# Mutating a minibinder against an ASCH domain-containing protein

The target is an ASCH domain-containing protein from Desulfobotulus.

Target sequence: MNEDRTIILDRFLKSIDTLYNNIRFWLSPYGLSILQEEIEIAEEASGTYKANKFIIQDDKNETIASIIPVGAWVIAANGRVDLIGKLDKVIIVNLEKDGLLQSPSVKAGDYQDTATKQFYKGIKQAGWYWIEDKRRGKAHLLDKELFFELLSEVSDYEF

Starting binder sequence: GRKVTPEELKELGAQVAEAMKAGKMPPPSIVITLVKLLEKFIEQNEDIIAKELEEDDGEAAEIYANLPNGILTLDELIKLAEKVLEIYDAAN

Here is the predicted structure of the unmutated complex.
Amino acid sequence: MNEDRTIILDRFLKSIDTLYNNIRFWLSPYGLSILQEEIEIAEEASGTYKANKFIIQDDKNETIASIIPVGAWVIAANGRVDLIGKLDKVIIVNLEKDGLLQSPSVKAGDYQDTATKQFYKGIKQAGWYWIEDKRRGKAHLLDKELFFELLSEVSDYEF
Amino acid sequence: GRKVTPEELKELGAQVAEAMKAGKMPPPSIVITLVKLLEKFIEQNEDIIAKELEEDDGEAAEIYANLPNGILTLDELIKLAEKVLEIYDAAN
Repeated sequence: MNEDRTIILDRFLKSIDTLYNNIRFWLSPYGLSILQEEIEIAEEASGTYKANKFIIQDDKNETIASIIPVGAWVIAANGRVDLIGKLDKVIIVNLEKDGLLQSPSVKAGDYQDTATKQFYKGIKQAGWYWIEDKRRGKAHLLDKELFFELLSEVSDYEF
Repeated sequence: GRKVTPEELKELGAQVAEAMKAGKMPPPSIVITLVKLLEKFIEQNEDIIAKELEEDDGEAAEIYANLPNGILTLDELIKLAEKVLEIYDAAN
């Protein structure tokens, strides 16, 4: 009953499957090739485990962008993947509904803080989010329209 | 204002690392506070820490470059905190 690591890892891997199914559906009208390739990820809390990267290729089998799982144990999130293209990289995280964190007091040496803080604002549903501004907690739900905007930002491919 | 001490970073870092080794998610408030104090500590010691991090040929330089704009894994956070403290100790 104390296997948080199993629950957290299984949830992350399932959320990746959901993400990949959505993206495959969004890409289907464009005649692009999609590959999944197994990678190993090492995290102290879960040990070494396998996940798939998601590779998007043009009609000449040249890579447009890849989605690479990074980890299940992430600051204020349930998991992280990176969308990486030739020109840039963006970070996408899995969040729970509300994103609210109950904060007991924090004490370390002379530092002390007792405030309850919401890390990400406006999180109305669980899902995958693009983080615009970490410091202000601005996160945007990844939908079809945002995905194609981000894909265009990280790659040199014209849709 | 108040300066962040190495002891404060070590204590928060230890709490995060121990939770991770036990397979437990550390309280989010502890993690967020560690990030805030780490950023402030690097800023307080910019002349010795930021320079050394930027010149590091290991993983820490990449993590540091992503710190302002990215979300770190807990492993990355601990690696960065440990490197920052190592640099500080070597200089002092």

Every structure and outcome below is a computational prediction, not a laboratory measurement.

Mutant 1. Next to the starting design, the isoleucine 71 to valine mutant is predicted to bind the target better. This binder loop residue keeps its backbone hydrogen bond to target Arg80 and its packing against Val93 and Ile131, while trading Val74, Ile75 and Lys134 for Ile91. The smaller branched side chain probably fits this hydrophobic patch more comfortably. The mutant becomes the current lead.

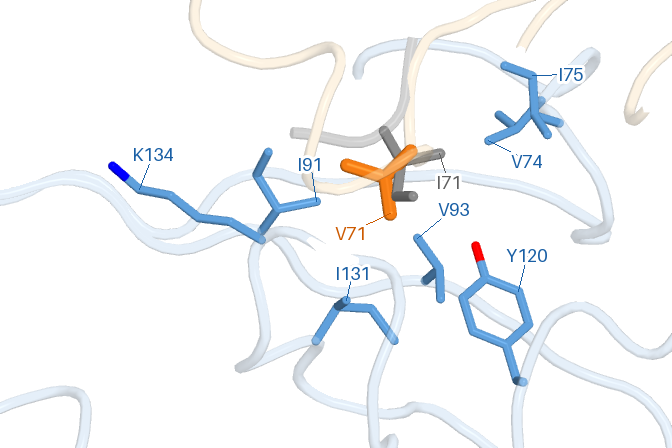
Isoleucine 71 (gray) to valine (orange), with target residues including Ile91, Val93 and Ile131 in blue. Dashes in these pictures mark polar contacts in a single prediction; the description keeps to bonds found in a majority of the models.

Mutant 2. Changing leucine 9 to alanine, asparagine 66 to tyrosine and alanine 81 to leucine favors predicted binding. Binder positions 9 and 81 make no lasting target contact before or after. In helix 4, Asn66 only grazes the target, whereas the larger tyrosine rests against its Ile91 and Asp133. Binder Asn69 and Gly70 also gain backbone hydrogen bonds to target Tyr120 and Ala76, respectively. No mutation can be credited alone, and all three are carried forward.

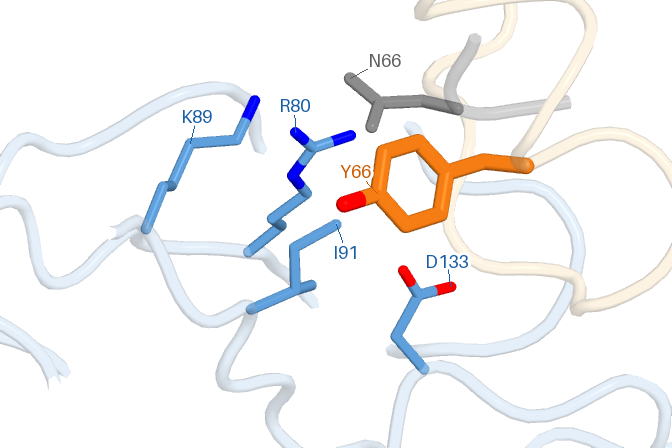
Asparagine 66 to tyrosine, beside target Arg80, Lys89, Ile91 and Asp133.

Mutant 3. With glycine 70 to leucine, aspartate 75 to glutamate and leucine 77 to aspartate, the modelled complex holds together far less tightly than the current lead's. Binder Leu70 keeps the bond to target Ala76 and adds packing on Phe119, while Glu75 remains near the target's acidic Glu44. Binder Asp77 puts a charge against hydrophobic target Ile75, a plausible cost, as is the loss of glycine's flexibility. The mutations are dropped.

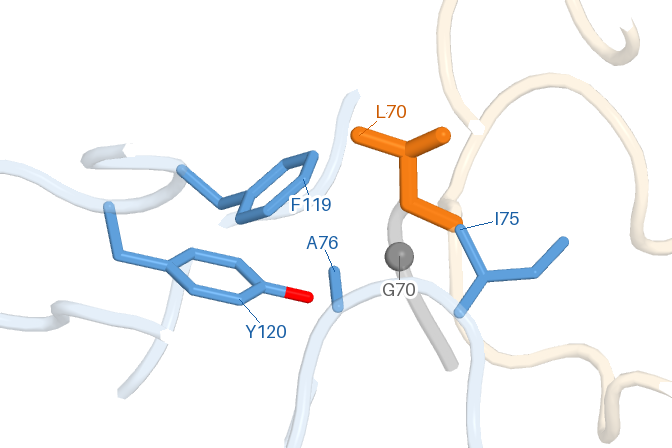
Glycine 70 to leucine, near target Ala76 and Phe119.

Mutant 4. Next to the current lead, the mutant combining glutamate 8 to arginine, glutamate 62 to aspartate and aspartate 75 to alanine is predicted to bind worse. Binder Glu8, in helix 1, hydrogen-bonds to the backbone of target Asp110 and Tyr111; arginine loses this hold. Binder Asp62 preserves a salt bridge to target Lys89, but Ala75 gives up the contacts with target Glu43 and Glu44. The binder shifts position, suggesting lost anchoring, and the lead stands.

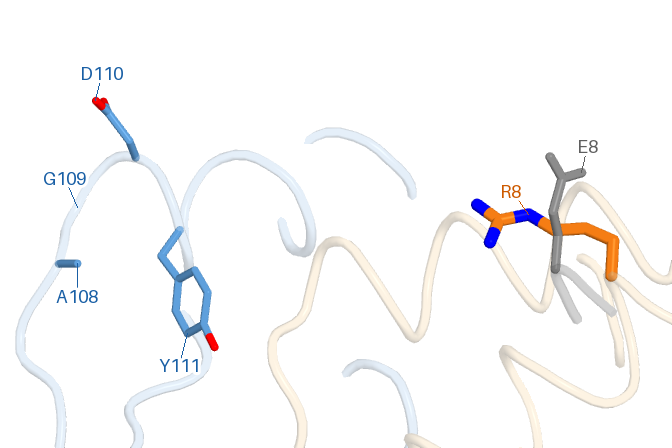
Glutamate 8 to arginine, beside target Ala108, Asp110 and Tyr111.

Mutant 5. Changing proline 28 to glutamate, isoleucine 32 to alanine and valine 71 to isoleucine disfavors predicted binding. In binder helix 2, both substitutions give up packing on target Gln102, and the short Ala32 also loses Lys117. Binder Ile71 keeps valine's contacts, but the neighboring bonds to target Tyr120 and Ala76 disappear. This agrees with mutant 1, although the causes cannot be separated. None is kept.

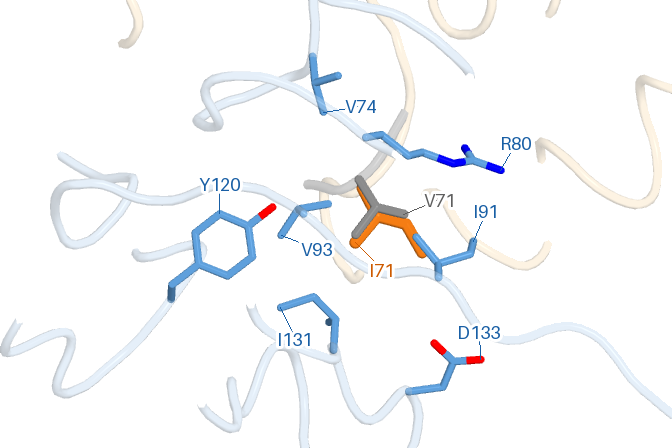
Valine 71 to isoleucine, near target Arg80, Ile91 and Ile131.

Mutant 6. With leucine 74 to histidine, the complex is predicted to be less tight than the current lead's. At the start of binder helix 5, histidine retains the backbone bond to target Trp73 and the packing on Trp73 and Ile75, and adds Val74. However, binder Asn69 and Gly70 lose their bonds to target Tyr120 and Ala76. A polar ring may sit awkwardly on this hydrophobic surface. Leucine stays.

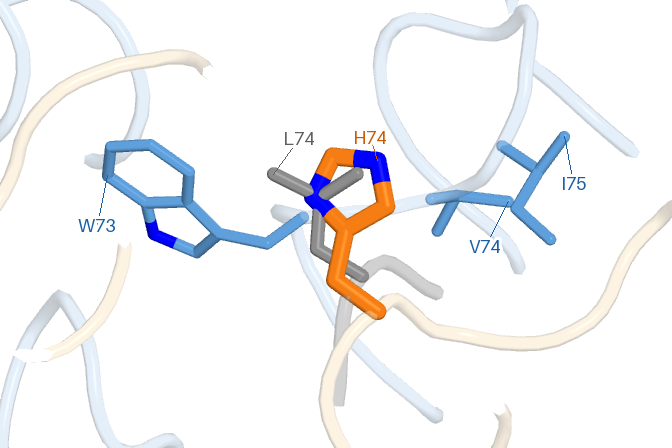
Leucine 74 to histidine, against target Trp73, Val74 and Ile75.

Mutant 7. Next to the current lead, the tyrosine 66 to arginine mutant is expected to bind worse. Packing on target Ile91 and Asp133 gives way to a positive charge near target Arg80 and Lys89, and the bonds to Tyr120 and Ala76 are again lost. Repulsion is the likely explanation, and tyrosine is retained.

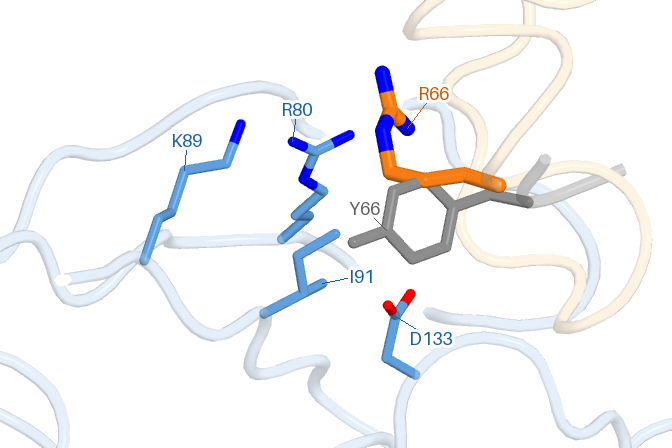
Tyrosine 66 to arginine, near target Arg80, Lys89 and Ile91.

Mutant 8. Changing methionine 20 to leucine, methionine 25 to arginine and leucine 74 to glycine has a roughly neutral influence on predicted binding. Binder Leu20 adds contact with target Trp73. Binder Arg25 leaves Trp73 and hydrogen-bonds to the backbone of target Ala72, Ala77 and Asn78, though it approaches the like-charged Arg11. Binder Gly74 loses leucine's packing but keeps its backbone bond. Gains may offset losses, and the lead is unchanged.

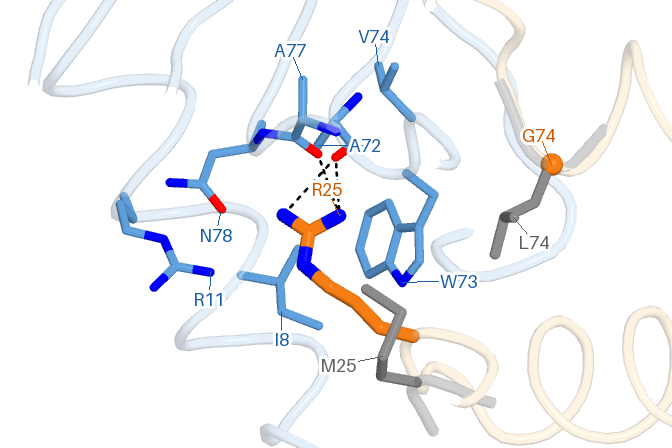
Methionine 25 to arginine and leucine 74 to glycine, with target Arg11, Ala72, Trp73, Ala77 and Asn78.

Mutant 9. With asparagine 69 to glutamate, valine 71 to threonine and leucine 72 to phenylalanine, the modelled complex is far less tight than the current lead's. Binder Glu69 loses asparagine's bonds to target Tyr120 and Gly137 and lies against Lys134 instead. Binder Thr71 brings a hydroxyl into the hydrophobic patch, while Phe72 keeps leucine's contacts with target Ile75. Either of the first two changes could be costly. All are discarded.

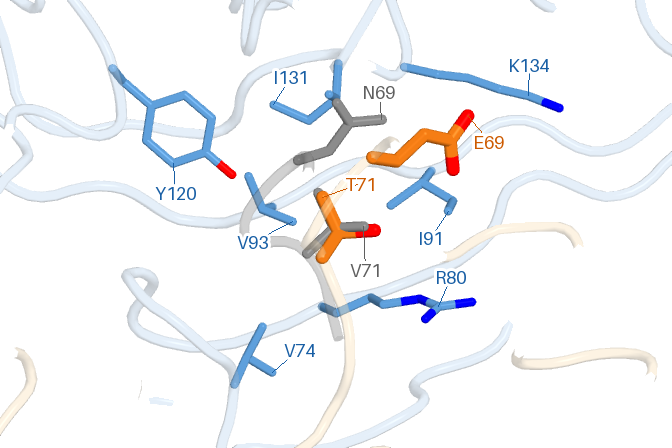
Asparagine 69 to glutamate and valine 71 to threonine, near target Ile91, Tyr120, Ile131 and Lys134.

Mutant 10. Next to the current lead, the glutamate 62 to alanine mutant is predicted to bind about equally well. Binder helix 4 loses its salt bridge to target Lys89, which apparently contributes little, as is common when water competes for the charges. Glutamate remains in the lead.

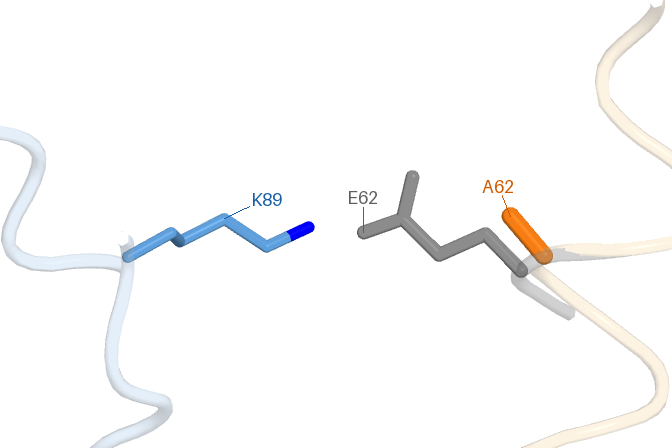
Glutamate 62 to alanine, near target Lys89.

Mutant 11. Changing leucine 37 to isoleucine, glycine 70 to alanine and threonine 73 to leucine strongly disfavors predicted binding. Binder Ile37 no longer reaches target Tyr111. Binder Ala70 touches target Phe119 but loses the bond to Ala76, while Leu73 turns a glancing contact into packing on target Val70 and Gly71. As in mutant 3, the loop may need its glycine, though neither mutant isolates that change. The lead stands.

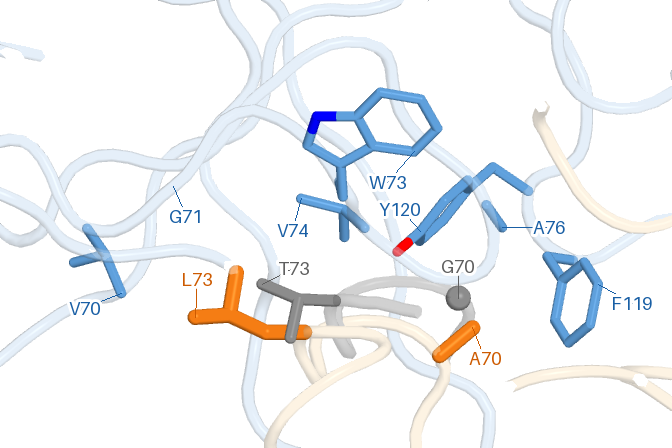
Glycine 70 to alanine and threonine 73 to leucine, with target Val70, Gly71, Ala76 and Phe119.

Mutant 12. With isoleucine 63 to tyrosine, the complex is predicted to be tighter than the current lead's. Neither side chain, in binder helix 4, makes lasting contact with the target, so the contacts do not explain the gain. An effect on the binder's own fold is possible. This mutant becomes the current lead.

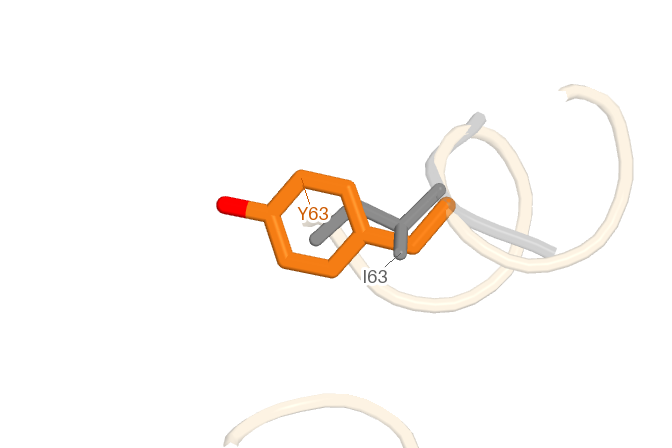
Isoleucine 63 to tyrosine, with no target residue close enough to be drawn.

Mutant 13. Next to the current lead, the valine 31 to isoleucine mutant is expected to bind about equally well. Both side chains pack from binder helix 2 onto target Ile75, so the extra carbon seems to fit without adding much. Valine stays.

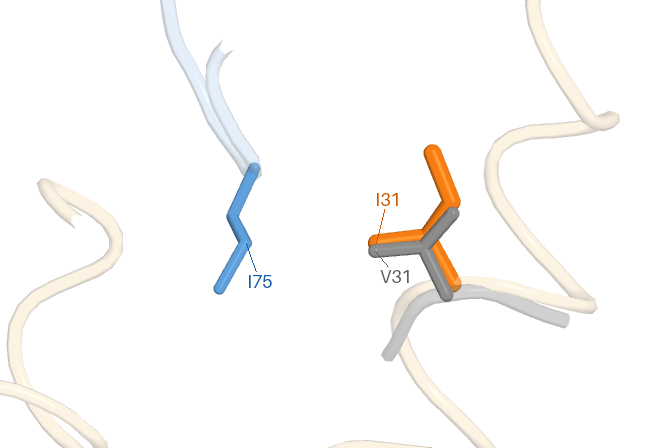
Valine 31 to isoleucine, against target Ile75.

Mutant 14. Changing methionine 20 to leucine, proline 28 to glutamate and tyrosine 66 to asparagine has little influence on predicted binding. Binder Leu20 keeps target Glu44 and adds Ala45 and Trp73. Binder Glu28 loses proline's packing on target Leu100, and Asn66 only brushes target Ile91. Either the new packing compensates, or Tyr66 matters less than mutant 2 might suggest. The lead is unchanged.

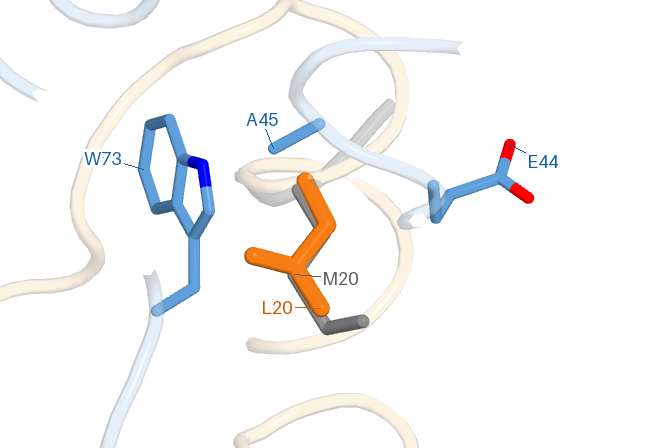
Methionine 20 to leucine, beside target Glu44, Ala45 and Trp73.

Mutant 15. With tyrosine 66 to tryptophan, the modelled complex is about as tight as the current lead's. The larger ring still covers target Ile91 and exchanges Lys89 for Asp133, suggesting that either aromatic residue suits this surface. The mutation is not kept.

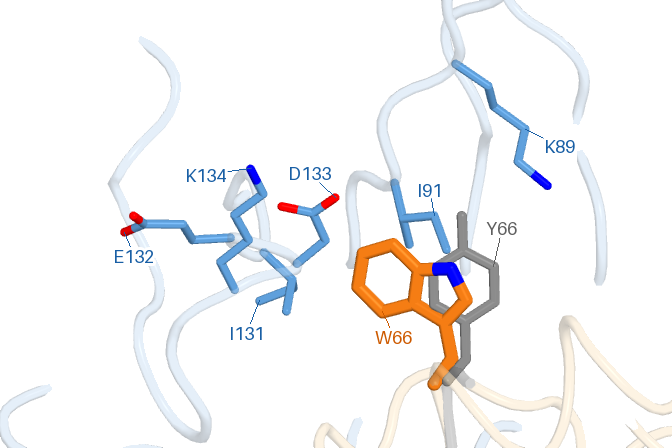
Tyrosine 66 to tryptophan, near target Lys89, Ile91 and Asp133.

The best design overall is mutant 12, with a confidently modelled interface and far better predicted binding than the start. It carries leucine 9 to alanine, isoleucine 63 to tyrosine, asparagine 66 to tyrosine, isoleucine 71 to valine and alanine 81 to leucine.

Final binder sequence: GRKVTPEEAKELGAQVAEAMKAGKMPPPSIVITLVKLLEKFIEQNEDIIAKELEEDDGEAAEYYAYLPNGVLTLDELIKLLEKVLEIYDAAN

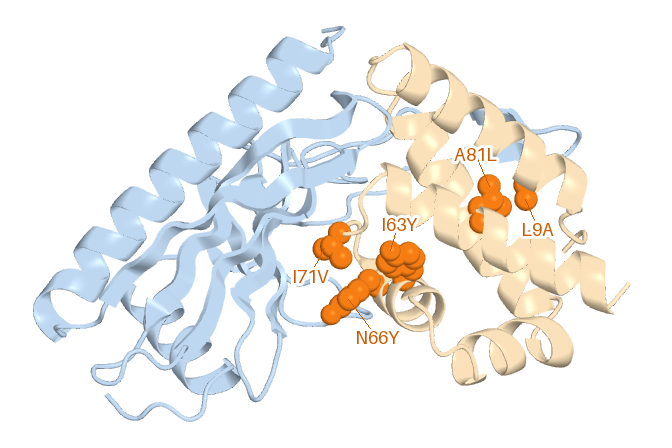
The final complex, with the target in pale blue, the binder in pale orange and side chains that differ from the start as orange spheres.

Against this target, the predictions favor a binder whose residues 69 to 74 lie close enough to make backbone hydrogen bonds with target Trp73, Ile75, Ala76, Arg80 and Tyr120. Position 71 does best with a compact hydrophobic valine against target Ile91, Val93 and Ile131. Asn69 and Gly70 appear worth preserving, though they were changed only in combination. The same caution applies to binder Glu8, which bonds to the target backbone, and to the hydrophobic packing of binder Ile32, Leu37 and Leu77.

Binder position 66 accepts tyrosine or tryptophan, position 31 accepts valine or isoleucine, and the salt bridge from position 62 is dispensable. Tyrosine is favored at position 63, away from the interface. The predictions argue against a positive charge at position 66, histidine at position 74 and, less certainly, polar or charged replacements at positions 71 and 77, where the target offers a hydrophobic surface.